Target, a nucleotidyltransferase from Campylobacterota: MALEKKISDFQNALERLNEAFVKTKEHQNEEEYSFFRDSTIQRFEFTLEIAWKSIKTFLLEQDGIECRSPKACMRDFFSTGYIDEVGIGELLAMIDDRNLATHTYHEALADEIFEHISVYLVILQNIYNTIHTIATSDK

Starting design, a 92-residue minibinder: SSEKLALLEKYIERLIDMIERGADTDDIADFFWEFEDEIYDVFKDNIELVKEFMQLFREMYEGLIEGDEDEIRRVKRKAERLLRKIRRRARQ

The predicted pose of the binder on its target:
Amino acid sequence: MALEKKISDFQNALERLNEAFVKTKEHQNEEEYSFFRDSTIQRFEFTLEIAWKSIKTFLLEQDGIECRSPKACMRDFFSTGYIDEVGIGELLAMIDDRNLATHTYHEALADEIFEHISVYLVILQNIYNTIHTIATSDK
Amino acid sequence: SSEKLALLEKYIERLIDMIERGADTDDIADFFWEFEDEIYDVFKDNIELVKEFMQLFREMYEGLIEGDEDEIRRVKRKAERLLRKIRRRARQ
Repeated sequence: MALEKKISDFQNALERLNEAFVKTKEHQNEEEYSFFRDSTIQRFEFTLEIAWKSIKTFLLEQDGIECRSPKACMRDFFSTGYIDEVGIGELLAMIDDRNLATHTYHEALADEIFEHISVYLVILQNIYNTIHTIATSDK
Repeated sequence: SSEKLALLEKYIERLIDMIERGADTDDIADFFWEFEDEIYDVFKDNIELVKEFMQLFREMYEGLIEGDEDEIRRVKRKAERLLRKIRRRARQ
């Protein structure tokens, strides 16, 4: 029940993040570009929030492991074998970008984070697919 | 248009109410996704007001994560000022 809602919310967040990313690319030569970019970054921040809480719920239900922070949950996801060494490195870099967006903001940083979002979407989609596949295989 | 300002006014009022009722990070995240469904429809004539509101979401979420009650109180005051700006513009 709790994991099923997390999985649904995670899927919806991924769809909404992708939509914002595409829309921002379509407007990149317009006065409103920075608005679209900043909206996409904010959707990324909240998508990552859903992702690590989904991992938290999944690890507790699946393996009896309780993690209590974004980075701890990503490391436990790796150490239990759900992602490989490259994947965990990418997840930790993604959390660093989210933290930079929250605490330090300027246009060059925002542009840099935005350019990474296409890669982050692939990574987050892979996490979703792993959790979803395992969660639904017990049914 | 005045319909879009009324919608933004409603969302700012909801944020203020959530602060007063002690909303948590899950509540703010749920509200964010509801607001984001309509953000592109609202923003065209009100970009600067919408940007101010988007920043309040970021500040509110940061304040809740860090347990910073002073930051949350500042967010409420900023939201109240933004609400007054919206109401003044709606009368024009």

The site is a mostly helical surface with two hydrophobic patches, one at target F35 and F36 and the other at target F46 and I50. Polar target residues S39, Q42 and R43 lie between them, and charged ones such as target R16, E32 and E49 lie around them. The binder covers this surface with helices 2 and 3 and their connecting loop.

All structures and outcomes here are computed predictions, with no laboratory measurement behind them. Each mutant is made from and compared with the working design, the best so far, and its substitutions are kept only if they improve on it. Residues belong to the binder unless labelled as the target's.

## Mutant 1: I39V/E62H

Under I39V/E62H, predicted affinity for the target goes down. On helix 2, V39 touches target F35 as I39 does. On helix 3, H62 stays against target T102 and H103 but lacks the glutamate's hydrogen bond to the latter. Backbone hydrogen bonds from E36 to target R43 and from M54 to target Q42 also disappear. The lost bonds may explain the decline, although the two substitutions cannot be separated here.

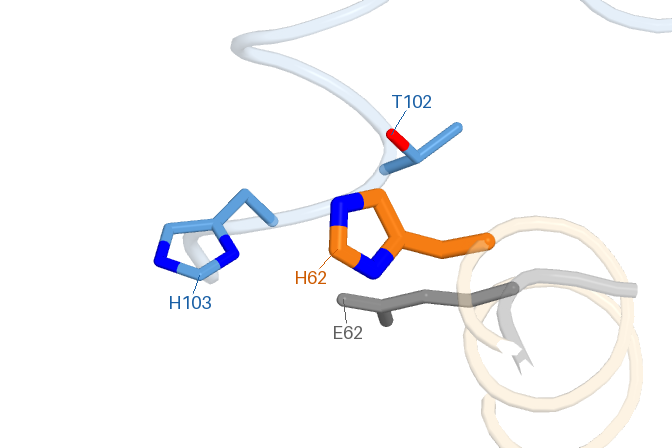
E62H beside target T102 and H103, with the old side chain in gray, the new one in orange and target residues in blue. In every panel, a dashed line is a polar contact in that particular model; the discussion ignores those that don't recur across predictions.

## Mutant 2: F43L

The thing to know about F43L is that it weakens the modelled interaction. F43, in the loop, rests against target E32, F35 and F36, whereas the smaller leucine reaches only the two phenylalanines. Farther away, A29 loses target F46 and R58 gains a hydrogen bond to target Q42, so the cost may involve a shift in how the binder sits.

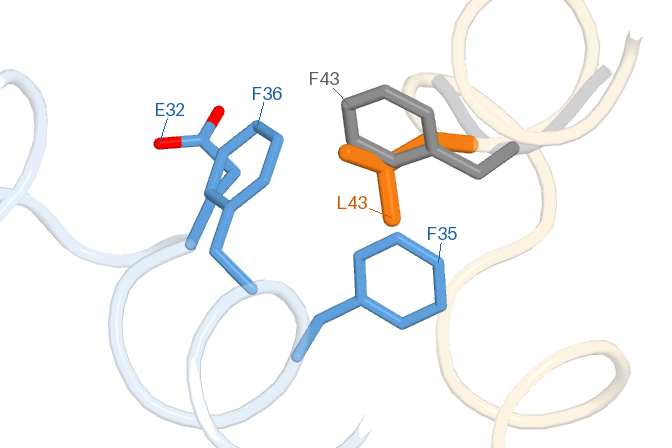
F43L with target E32, F35 and F36.

## Mutant 3: F32L/Y61I

F32L/Y61I is likely a setback. In the working design both rings contact target F46, while F32 also lies against target Q42 and R43 and Y61 hydrogen-bonds to target E49. The mutant cannot be placed reliably on the target. Branched aliphatic side chains plausibly cover this surface less well than rings, but either substitution could be responsible.

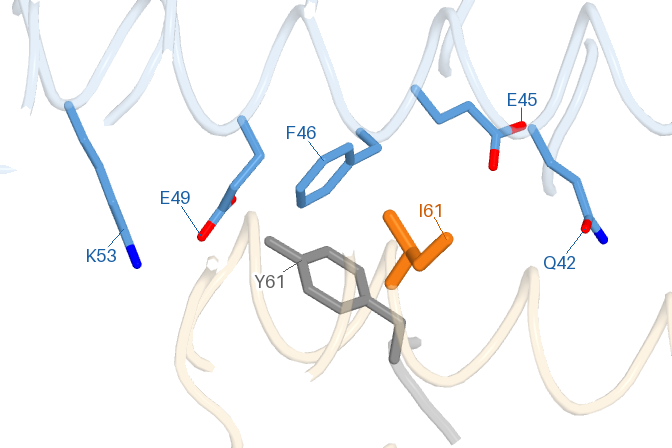
Y61I with target Q42, E45, F46, E49 and K53.

## Mutant 4: D37W

Under D37W, computed affinity falls sharply. D37, on helix 2, forms a salt bridge with target R16. Tryptophan removes the negative charge and adds considerable bulk. Either change could matter, and the mutant's binding geometry is too uncertain to distinguish them.

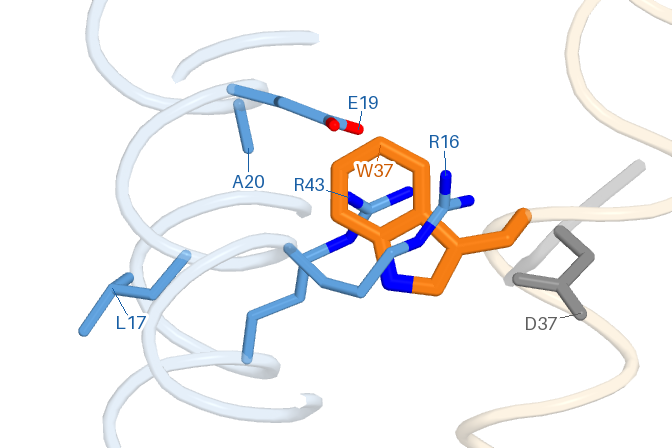
D37W overlaid on the working design's pose, with target R16, L17, E19, A20 and R43.

## Mutant 5: A29M/W33Y

A29M/W33Y greatly strengthens the predicted interaction. On helix 2, A29 touches only target F46, while the longer methionine also reaches target I50. Y33 keeps the tryptophan's contacts with target R16, R43 and F46 but gives up target A13 and I50. Elsewhere, F57 comes against target Q42 and F46, and T25 and D26 lose their polar links to target K53.

One reading is that a smaller ring and a longer, flexible neighbor fit the hydrophobic patch better together, though neither substitution is tested alone. This mutant becomes the working design.

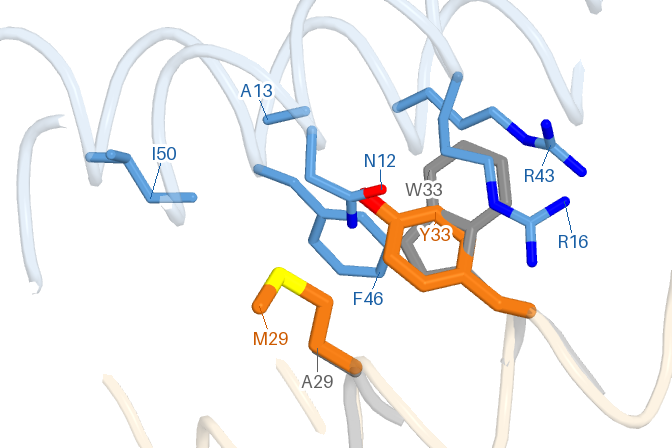
A29M/W33Y with target N12, A13, R16, R43, F46 and I50, the previous binder overlaid on the new pose.

## Mutant 6: Y33E/D37W

Y33E/D37W is likely a major setback. It removes both the ring lying against target R16, R43 and F46 and the aspartate paired with target R16, and no dependable complex emerges. Glutamate might seem suited to the nearby arginines, but it does not rescue a design carrying D37W. Its own effect remains unknown.

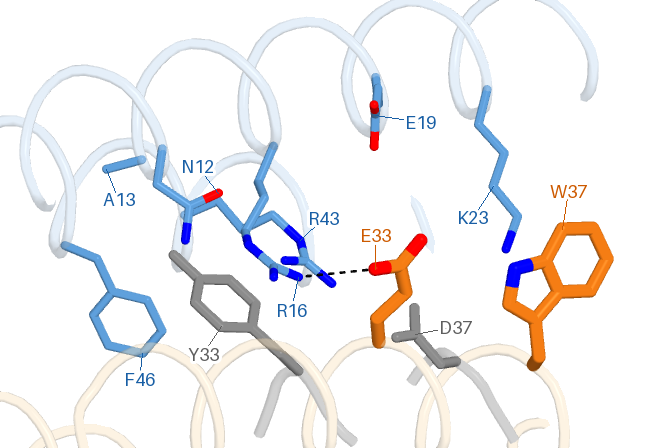
Y33E/D37W with target N12, A13, R16, E19, K23, R43 and F46.

## Mutant 7: M54Q

Under M54Q, predicted affinity goes up. M54, on helix 3, sits against target F35, D38 and S39. Glutamine keeps only the contact with target F35 but adds a hydrogen bond to that residue's backbone. F32 also regains target R43, and K51 regains target F35. An amide of about methionine's length appears to suit this partly polar spot. M54Q joins A29M/W33Y in the working design.

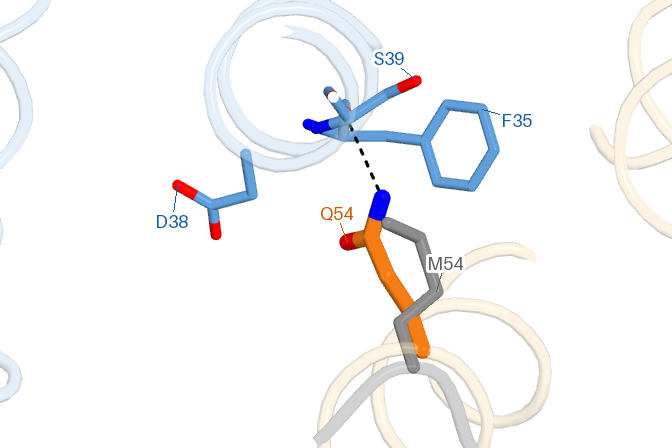
M54Q with target F35, D38 and S39.

## Mutant 8: R58H

R58H leaves the modelled interaction essentially alone. R58, on helix 3, forms a salt bridge with target D38 and touches target Y105. Histidine instead hydrogen-bonds to target Q42 and the backbone of target A101, while Q55 takes over target Y105 and E62 pairs with target R98. Gains and losses seem to cancel, and R58 stays.

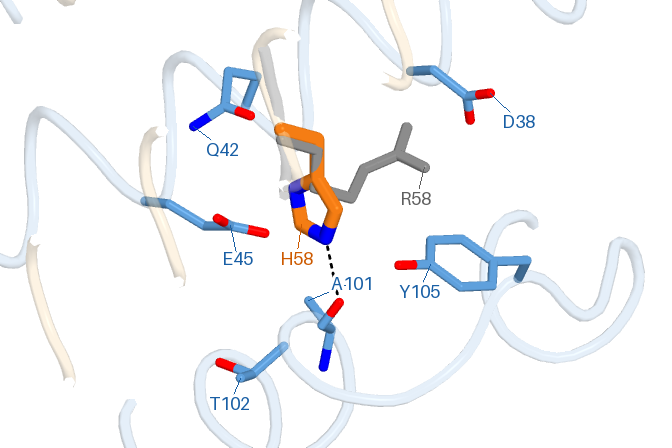
R58H with target D38, Q42, E45, A101, T102 and Y105.

## Mutant 9: Y61W

Y61W is likely a wash. In the working design, Y61 on helix 3 contacts only target F46. Tryptophan also spreads over target Q42, E45 and E49, with a hydrogen bond to target E45. The broader footprint brings no evident gain, perhaps because covering charged groups costs them their contact with water.

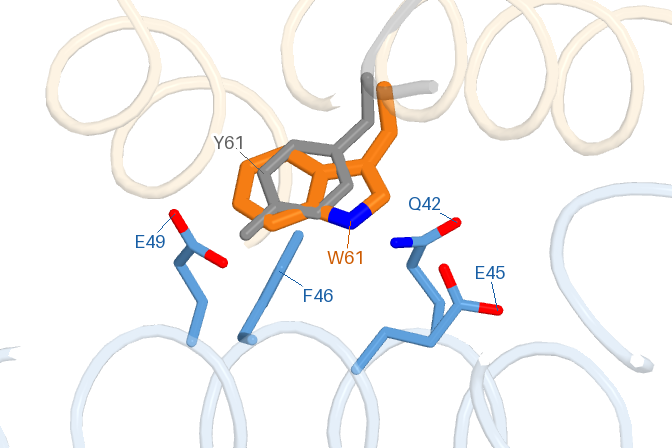
Y61W with target Q42, E45, F46 and E49.

## Mutant 10: K51R/Q54N

Under K51R/Q54N, expected affinity goes down. R51 keeps the lysine's hydrogen bond to target S34 and gains a salt bridge with target E107, but it leaves target F35 and approaches the positive target R37. N54 still touches target F35 but loses the backbone hydrogen bond, presumably because it is one methylene shorter. Either change on helix 3 could account for the decline.

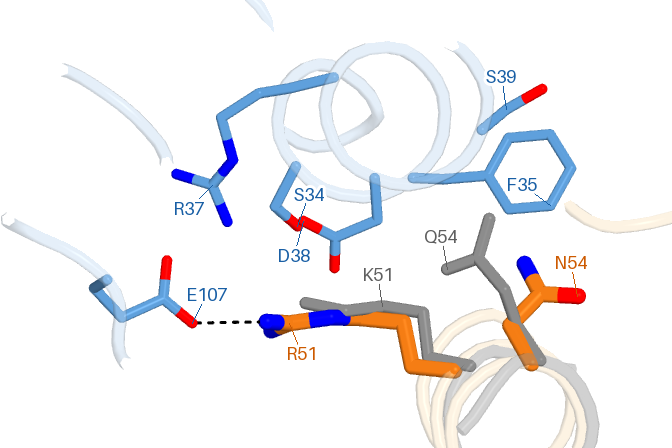
K51R/Q54N with target S34, F35, R37, D38, S39 and E107.

## Mutant 11: F32H/Y61W

The main point about F32H/Y61W is that it leaves the predicted interaction about where it is. H32 retains the phenylalanine's contacts with target Q42, R43 and F46, loses target S39 and adds a hydrogen bond to target R43. W61 makes the same contacts as in mutant 9. Since Y61W alone is neutral, histidine appears to be an adequate ring at position 32, at least alongside W61.

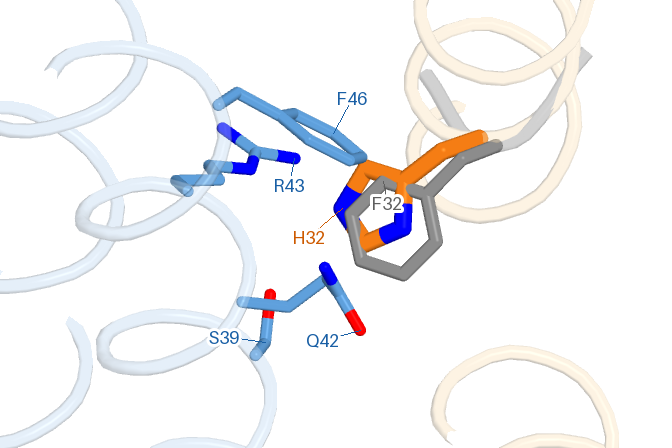
F32H with target S39, Q42, R43 and F46.

## Mutant 12: F32M

F32M is likely a severe setback. F32 sits at the center of the site against target S39, Q42, R43 and F46, and with methionine there the binder has no well-defined placement. Together with the tolerance of histidine, this suggests that a flat, rigid ring matters more here than hydrophobicity alone.

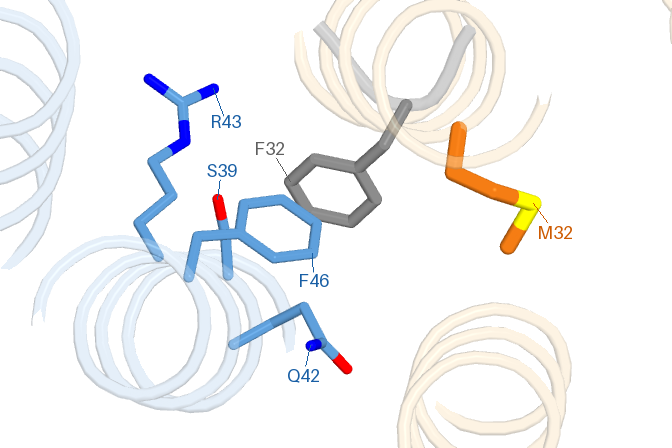
F32M overlaid on the working design's pose, with target S39, Q42, R43 and F46.

## Mutant 13: I39V

Under I39V, computed affinity holds steady. I39 has no persistent target contact in the working design, and valine only grazes target F35, so little seems to be at stake. This points toward E62H as the cause of the decline in mutant 1, although the background sequence differs.

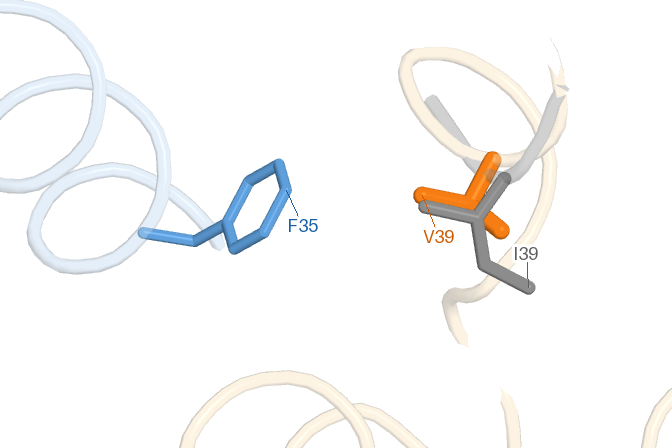
I39V with target F35.

## Mutant 14: F32H/E36S

F32H/E36S greatly weakens the modelled interaction. E36, one helical turn from F32, forms a salt bridge with target R43, hydrogen-bonds to target S39 and touches target F35. In the mutant, neither H32 nor S36 keeps a consistent hold on the target, and the salt bridge from K44 to target E32 is lost too. Because F32H is tolerated in mutant 11, E36S is the likelier cause.

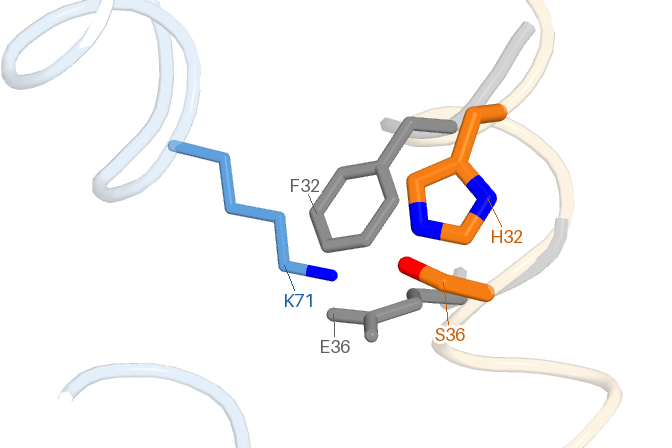
F32H/E36S with target K71, the working design overlaid on the mutant's pose.

## Mutant 15: E36S

E36S alone is likely a large setback. Serine hydrogen-bonds to target R43 but supplies neither the salt bridge nor the contacts with target F35 and S39. F32 also loses target R43, and F43 loses target E32 and F35. D37 picks up a salt bridge with target R43 without restoring the design, which suggests that glutamate's reach and charge are needed at position 36 itself.

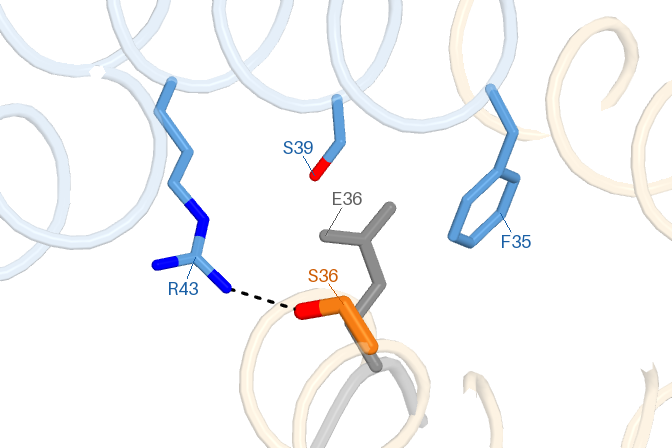
E36S with target F35, S39 and R43.

## Mutant 16: Y33F

Under Y33F, predicted affinity drops. Both rings lie against target R16, R43 and F46, so the contacts do not explain the difference. The tyrosine hydroxyl may be better suited to the polar surroundings of the arginines.

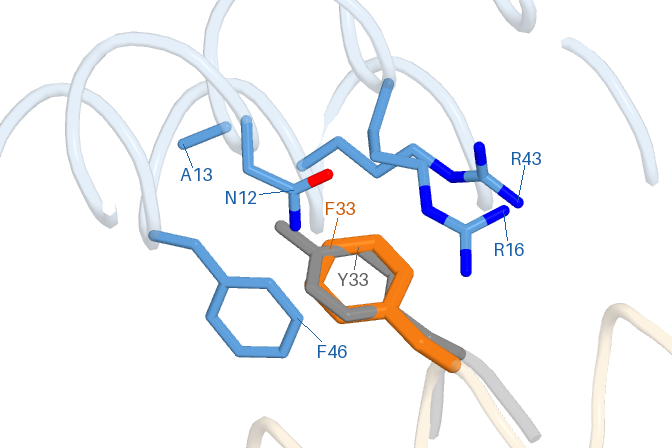
Y33F with target N12, A13, R16, R43 and F46.

## Mutant 17: F43L

In the current working design, F43L leaves the predicted interaction much the same, and it is not kept. Leucine now preserves the phenylalanine's contacts with target E32, F35 and F36. In mutant 2 the same substitution loses target E32 and fares worse, so its effect appears to depend on the rest of the interface.

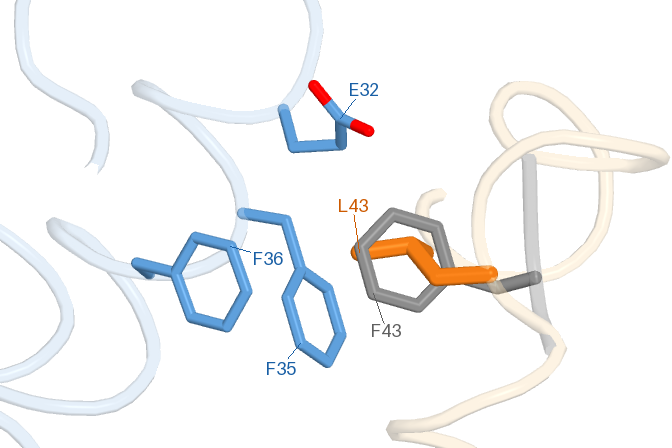
F43L with target E32, F35 and F36.

## The final design and what the target favors

The best design is mutant 7, which carries A29M/W33Y/M54Q. Its interface is modelled with confidence, and it is predicted to bind far better than the starting design.

Final sequence: SSEKLALLEKYIERLIDMIERGADTDDIMDFFYEFEDEIYDVFKDNIELVKEFQQLFREMYEGLIEGDEDEIRRVKRKAERLLRKIRRRARQ

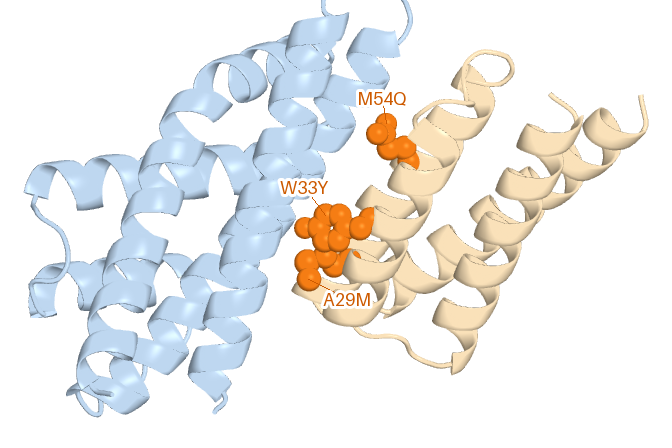
The final complex, with the target in pale blue, the binder in pale orange and the A29M/W33Y/M54Q side chains as orange spheres.

The predictions favor a binder anchored by helix 2. Position 32 calls for a flat ring over target Q42, R43 and F46, and position 36 for a glutamate reaching target S39 and R43. Methionine at 29 paired with tyrosine at 33 suits the patch at target F46 and I50, while aspartate at 37 meets target R16.

Around target F35 and F36, the favored design provides hydrophobic cover through Y40, F43 and V50. It also has a lysine at 51 bonded to target S34 and a glutamine at 54 long enough to reach the backbone of target F35. There is more latitude at 39 (isoleucine or valine), 58 (arginine or histidine) and 61 (tyrosine or tryptophan), and leucine at 43 is tolerated in the final background.

The predictions argue most strongly against methionine at 32, serine at 36 and tryptophan at 37, and they also disfavor phenylalanine at 33. I39V/E62H, F32L/Y61I and K51R/Q54N are unfavorable as pairs. Additional contacts alone, as with W61, do not ensure higher predicted affinity.